# Designing a minibinder for a bacterial ribbon-helix-helix protein

How can a small protein cover a greasy patch when charged side chains crowd its edges? Burying hydrocarbon is favorable, but taking water away from a charge is costly unless a partner replaces it. The target, a bacterial ribbon-helix-helix domain-containing protein, poses this problem on a mostly helical surface where phenylalanines and a leucine lie among arginines and glutamates.

Target sequence: MRKRSLTIAGHRTSIALEPPFWEALQSIADARKVSLPNLIAEIDETREDPNLSSAIRVFVLAWFRSAARA

Starting binder, 84 residues: SKMLRLMRGAIKSIAKEAAEEIESGKASEREKEKLKRELIEIAEAYLKAAGKAELPPSKRAIATLKKPHPTAGDIRKAVAVILS

Modelled complex:
Amino acid sequence: MRKRSLTIAGHRTSIALEPPFWEALQSIADARKVSLPNLIAEIDETREDPNLSSAIRVFVLAWFRSAARA
Amino acid sequence: SKMLRLMRGAIKSIAKEAAEEIESGKASEREKEKLKRELIEIAEAYLKAAGKAELPPSKRAIATLKKPHPTAGDIRKAVAVILS
């Protein structure tokens, strides 16, 4: 588990994720040509889960599933 | 493959957490069910991406994870098969 503090939509936010999830997020951000904080802000804005770390895990798992079909 | 490496890492991390929560006896059923669902999702995605989804050992491993109350041993054994 690795905890990072980021400024997300004007708020300092602490996020705890396992290293493979951090690396996956960075890969997605790179592919979309956006910053990591901006990608997380997008996830935060559209999330169904009240917990941001949980929403990020769901987003990354969905990305893995989509990539497996390709 | 970076994708397969990341999937393997995620499987190991989620499986470790799930097994530890079961062994602790302190995790809620909701917390254990959430980790179980996450583990199944990533394991199925990994097996498909790795070309192993239709193999009988892979199907048995997924079935083990899908038990209503898998033990920590069930999880570790299933993950060992999935990542073999």

All structures and binding outcomes here come from computation, and none has been measured. Each round makes one swap in the template, meaning the best design so far.

## 1. L6V

L6, on binder helix 1, rests against the target's E23, A24 and F64. Does the L6V variant bind more tightly than the template?

No, predicted binding is far weaker, and no reliable complex emerges. Valine is shorter and less suited to a helix, so it probably fails to fill leucine's space.

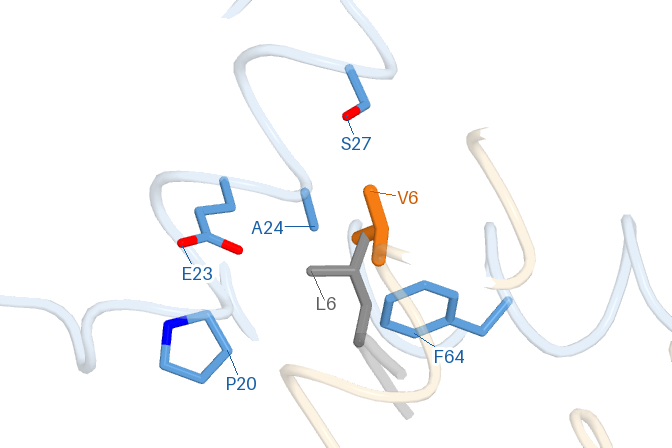
L6V, with the old side chain in gray, the new one in orange, and target residues P20, E23, A24, S27 and F64 in blue. Each close-up shows one of several predicted models, with close polar atoms joined by dashes; the text goes by what most predictions agree on, which may be fewer bonds.

## 2. M7W

Next along binder helix 1, M7 touches the target's F64. Does M7W lose or gain affinity?

It loses a great deal of predicted affinity. The binder's placement becomes uncertain, perhaps because a rigid indole cannot fit where flexible methionine does.

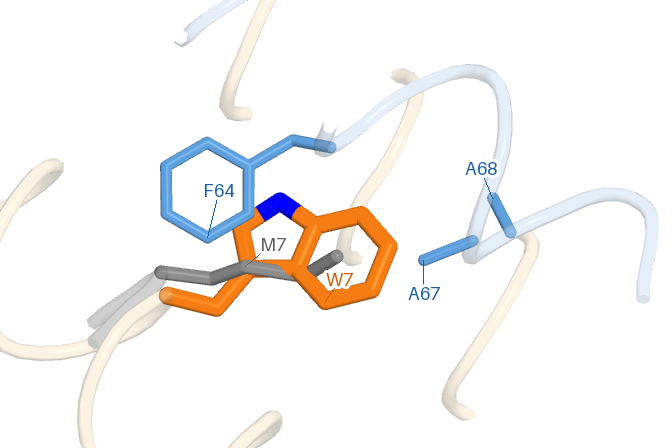
M7W beside target residues F64, A67 and A68.

## 3. A10Y

A10, on binder helix 1, sets its methyl group against the target's F21. Does A10Y help or harm binding?

It harms predicted binding severely. There is no trustworthy structure to inspect, but tyrosine's long, stiff ring and polar tip may be a poor match for this nonpolar spot.

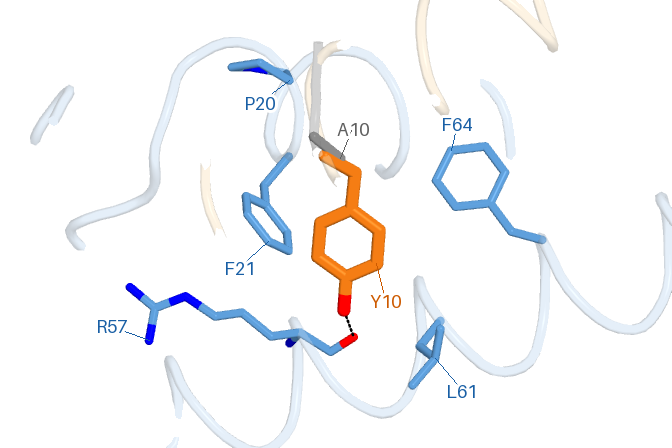
A10Y among target residues P20, F21, R57, L61 and F64.

## 4. L6F

The binder's L6 still meets the target's E23, A24 and F64. Would one anticipate L6F to bind less well than the template?

Yes, much weaker binding is predicted, with no settled binding geometry. Since both a smaller and a larger hydrophobic residue fare badly, leucine's particular shape seems to matter.

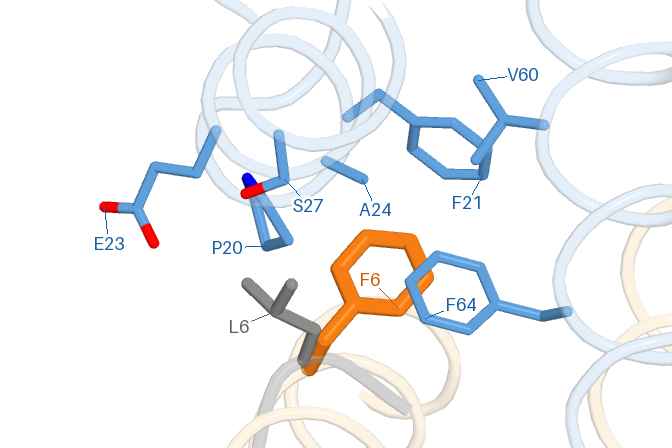
L6F with nearby target residues, including E23, A24 and F64.

## 5. E38K

On binder helix 2, E38 forms a salt bridge with the target's R57 and leans on its L61. Does E38K bind more tightly?

No, modelled binding is far weaker, and the complex cannot be placed with confidence. Reversing the charge likely turns attraction to that arginine into repulsion.

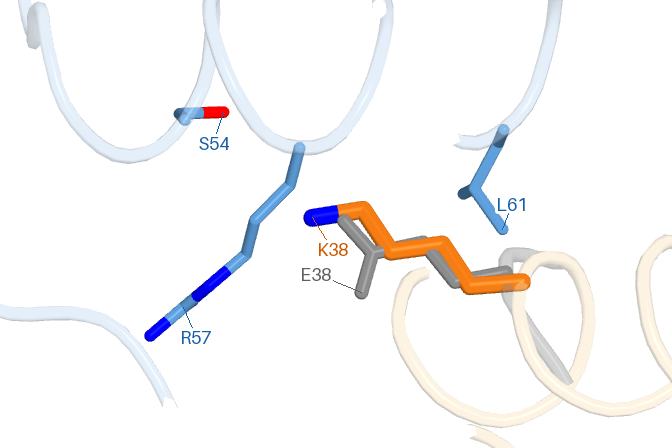
E38K facing target residues S54, R57 and L61.

## 6. I42L

I42, on binder helix 2, lies against the target's L61 and F64. Does I42L, a swap between isomers, lose or gain affinity?

It loses predicted affinity. Leucine touches the same residues, and salt bridges even appear from binder E17 to target R57 and from binder K34 to target D49. These contacts do not explain the loss.

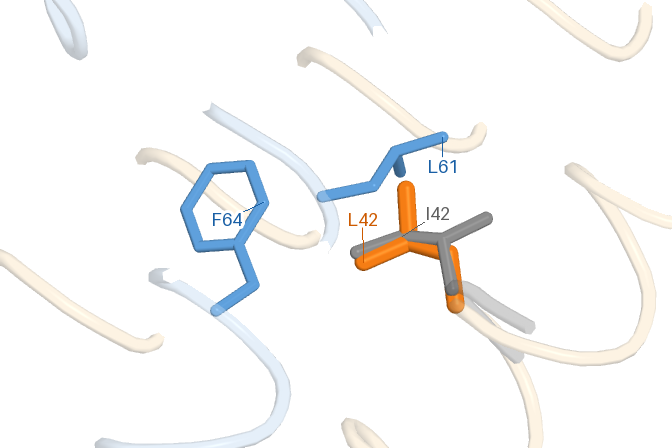
I42L against target residues L61 and F64.

## 7. E41R

E41, on binder helix 2, pairs its charge with the target's R65. Is E41R a help or a harm?

It does great harm in the prediction, leaving no dependable arrangement of the two chains. A plausible cause is repulsion between the new arginine and the target's own.

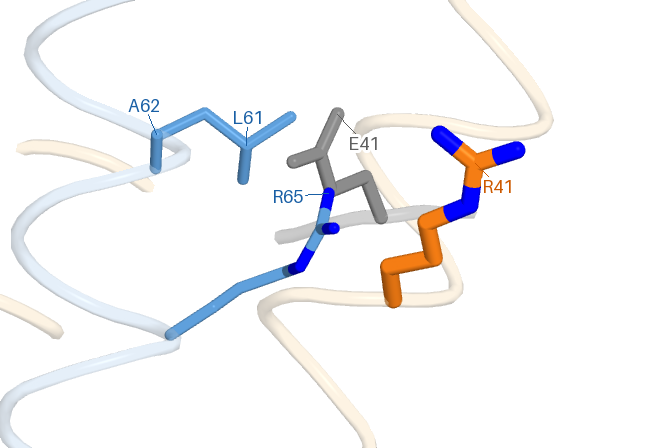
E41R near target residues L61, A62 and R65.

## 8. I14E

I14, on binder helix 1, contacts the ring of the target's F21. Should one expect I14E to bind less well?

Yes, far weaker binding is expected, and no clear bound position emerges. Glutamate probably both removes a hydrophobic contact and puts a charge where water has little access.

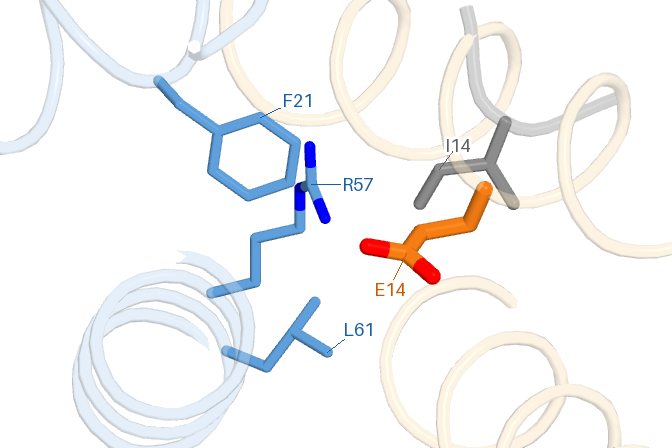
I14E beside target residues F21, R57 and L61.

## 9. A45S

A45, on binder helix 2, only grazes the target's F64, R65 and A68. Does A45S bind more tightly than the template?

Yes, it is predicted to bind much more tightly, and it becomes the template. Serine brushes the same residues just as lightly. Elsewhere, binder E17 trades an unfavorable approach to target E18 for a salt bridge with target R57, while binder A10 eases off target F21. The hydroxyl may suit this partly polar edge, but the contacts do not account for so large a gain.

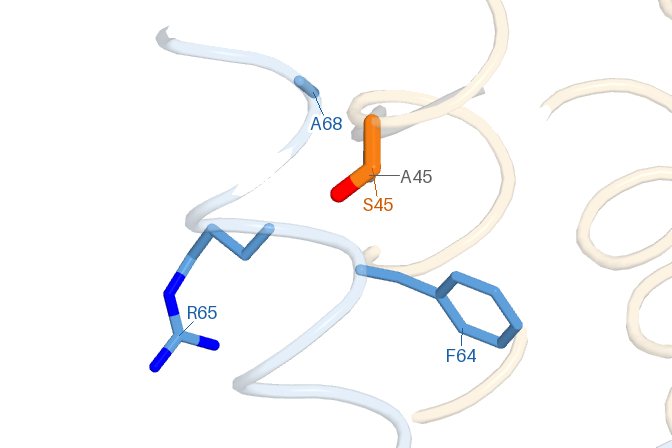
A45S next to target residues F64, R65 and A68.

## 10. K2V

K2, at the start of binder helix 1, makes a hydrogen bond to the target's S27. Does K2V lose or gain affinity?

Computed affinity falls sharply, and the binding geometry is left in doubt. Valine's side chain cannot form hydrogen bonds, and it may also be a poor fit for this helix end.

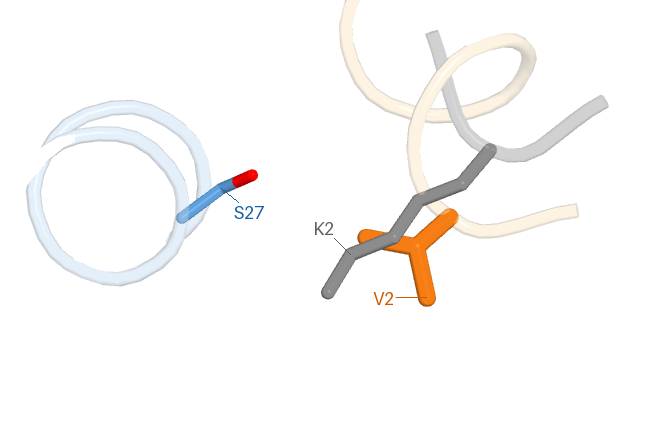
K2V near target residue S27.

## 11. S45F

The binder's S45 sits in light contact with the target's F64, R65 and A68. Does S45F help or harm binding?

It harms modelled binding greatly, and no credible complex results. The likely reason is that a phenyl ring needs more room than the facing helices leave.

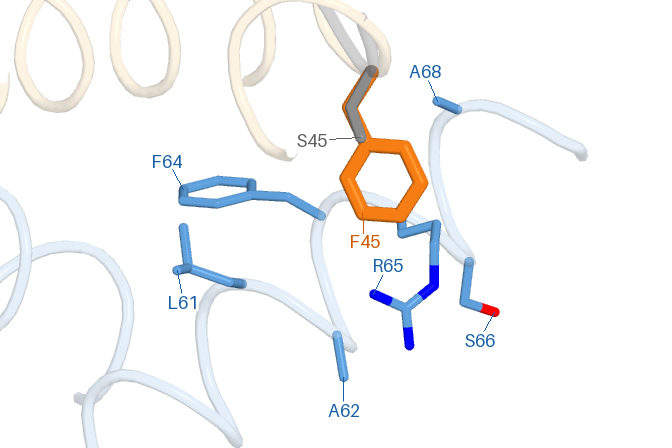
S45F laid onto the earlier design's pose, with target residues including F64, R65 and A68.

## 12. K34H

K34, on binder helix 2, donates a hydrogen bond to the target's S54 while lying near the like charge of its R57. Would one anticipate weaker binding from K34H?

Yes, far weaker binding is predicted, without a well-defined placement. Mostly neutral histidine should ease the repulsion, but it may lack the reach to replace lysine's hydrogen bond.

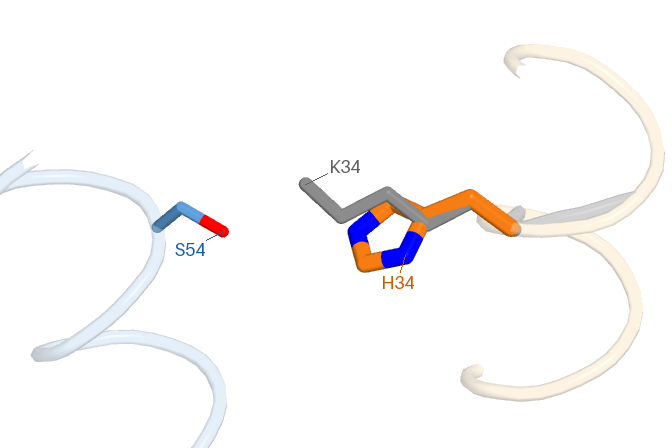
K34H laid onto the earlier design's pose, near target residue S54.

## 13. S45N

The template still has S45 skimming the target's F64, R65 and A68. Does S45N, which keeps the position polar, bind more tightly?

No, predicted binding is weaker. Asparagine presses on target R65 and A68, while binder L6 gains target W63 and binder A10 gains target F64. However, binder K34 loses its hydrogen bond to target S54, and binder A49 leaves target A68. The extra bulk may nudge the binder into a poorer overall fit.

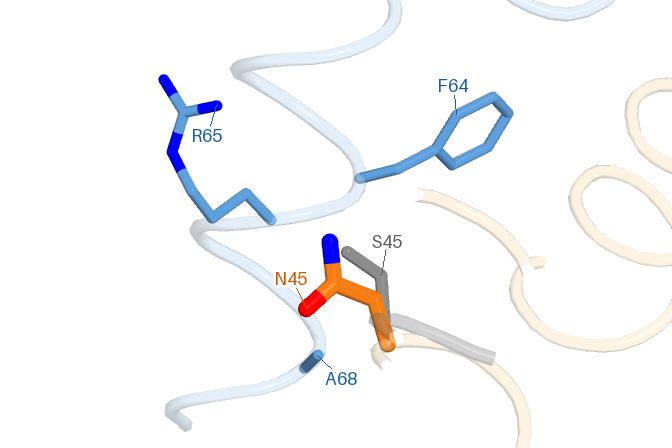
S45N alongside target residues F64, R65 and A68.

## 14. K48L

K48, on binder helix 2, lies along the target's R69. Does K48L lose or gain affinity?

It gains predicted affinity and joins S45 in the template. Leucine keeps the contact with target R69 and adds target A68, although the salt bridge from binder E41 to target R65 is lost. It probably supplies nonpolar surface without bringing a positive charge up to an arginine.

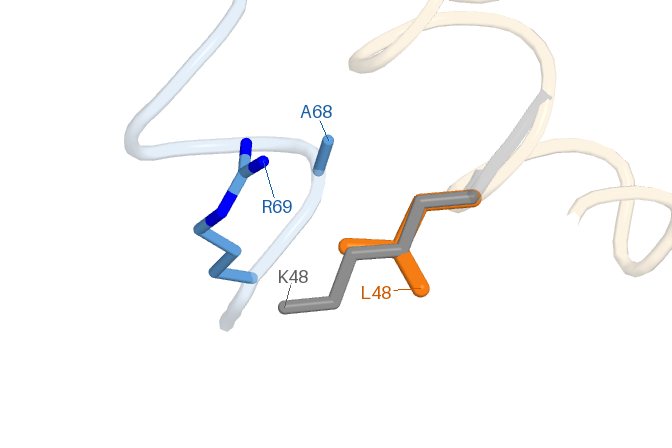
K48L beside target residues A68 and R69.

## 15. A10L

In this template, A10 on helix 1 scarcely reaches the target's P20, F21 and F64. Does A10L help or harm binding?

It helps greatly in the prediction and is carried forward. Leucine nestles among target P20, F21, A24, V60 and F64, while binder K2 loses its hydrogen bond to target S27 and binder M3 parts from target W63. Leucine appears to fill a hydrophobic hollow that alanine leaves mostly empty and tyrosine fits poorly.

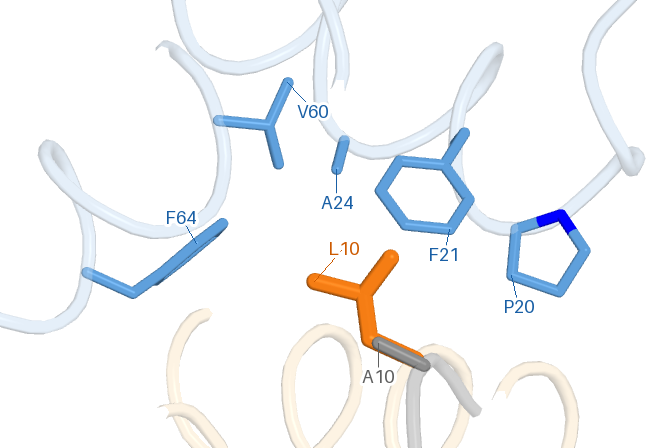
A10L among target residues P20, F21, A24, V60 and F64.

## 16. E17G

E17, on binder helix 1, holds a salt bridge with the target's R57. Should E17G be expected to bind less well?

No, comparable binding is predicted, and the template stays. Glycine makes no lasting target contact, binder L10 loses target V60, and binder I14 loses target L61. The bridge may be worth little because binder E38 also pairs with that arginine.

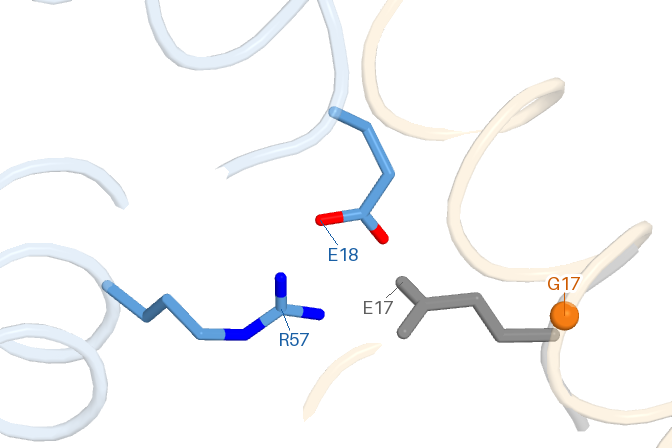
E17G near target residues E18 and R57.

## 17. G9K

G9, on binder helix 1, makes only glancing contact with the target's P20. Does G9K bind more tightly?

No, modelled binding is essentially unchanged, so the swap is not kept. Lysine lies against target P20 and forms a salt bridge with target E23. Binder L6 picks up target A24, but binder L10 loses both that residue and target V60, so the changes may cancel.

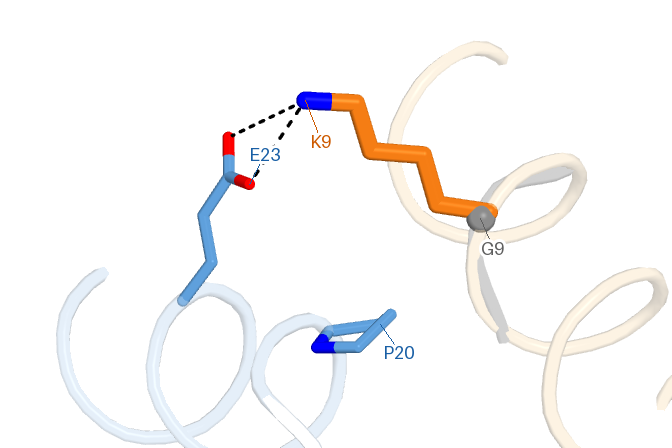
G9K beside target residues P20 and E23.

## 18. E38V

The binder's E38 still pairs with the target's R57 and touches its L61. Does E38V lose or gain affinity?

It loses heavily in computed affinity. Valine keeps the contact with target L61, but target R57 loses its salt bridges to both binder positions 38 and 17. Binder L10 and I14 also slip from target V60 and L61, respectively. Together with E38K, this suggests that the negative charge itself matters here.

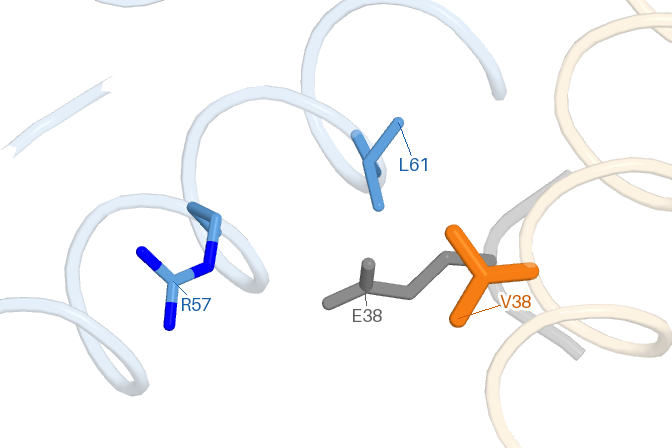
E38V facing target residues R57 and L61.

## 19. S13A

S13, on binder helix 1, now rests on the target's P20. Does S13A help or harm binding?

Neither, really: predicted binding is about the same, and the template is retained. Alanine touches the same proline, which suggests that the hydroxyl contributes little.

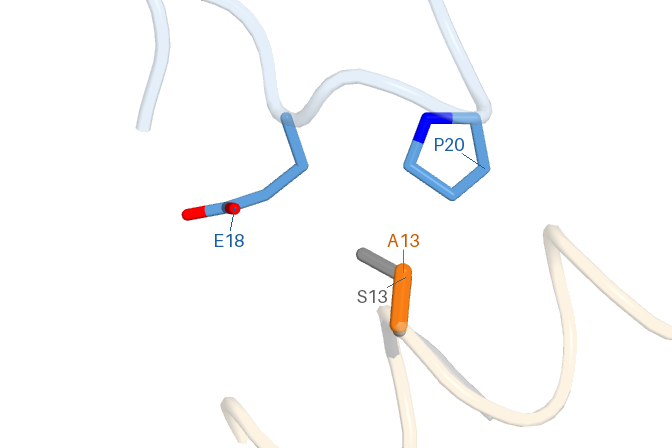
S13A near target residues E18 and P20.

## What this target wants from a binder

The best design carries A10L, A45S and K48L. It is predicted to bind far better than the start, with a confidently modelled interface in which binder S45 makes a hydrogen bond to target R69.

Final sequence: SKMLRLMRGLIKSIAKEAAEEIESGKASEREKEKLKRELIEIAESYLLAAGKAELPPSKRAIATLKKPHPTAGDIRKAVAVILS

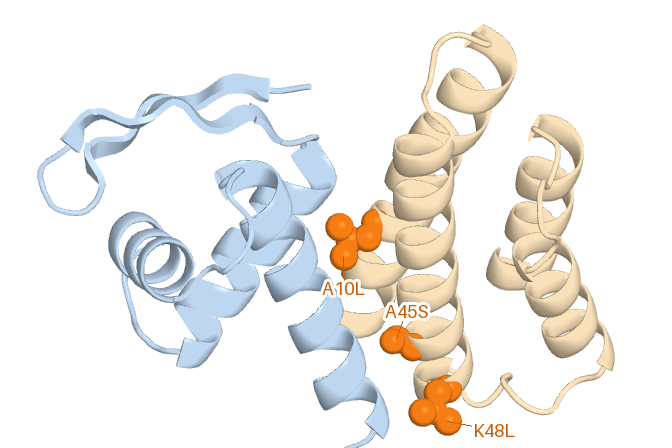
The whole final complex, with the target in pale blue, the binder in pale orange, and the side chains changed by A10L, A45S and K48L as orange spheres.

The predictions favor a closely fitted, nonaromatic core over the target's F21, L61 and F64. The binder supplies it with leucine at 6 and 10, methionine at 7, and isoleucine at 14 and 42. Shape appears to count as much as greasiness: aromatic swaps at 6, 7 and 10 fare badly, as does valine at 6, and even leucine at 42 loses ground. A negative charge at 14 is also disfavored.

Along the target's R57, R65 and R69, the predictions favor glutamate at binder positions 38 and 41, a small serine at 45 and leucine at 48. They argue against positive charge at 38, 41 or 48, against removing the acid at 38, and against bulk at 45.

The binder's lysines at 2 and 34 are best kept, though each is tested against only one alternative. Binder positions 9, 13 and 17 each tolerate the swap tried, even where it makes or breaks a salt bridge, so predicted binding seems to depend more on filling the core and keeping the binder's E38 paired with the target's R57.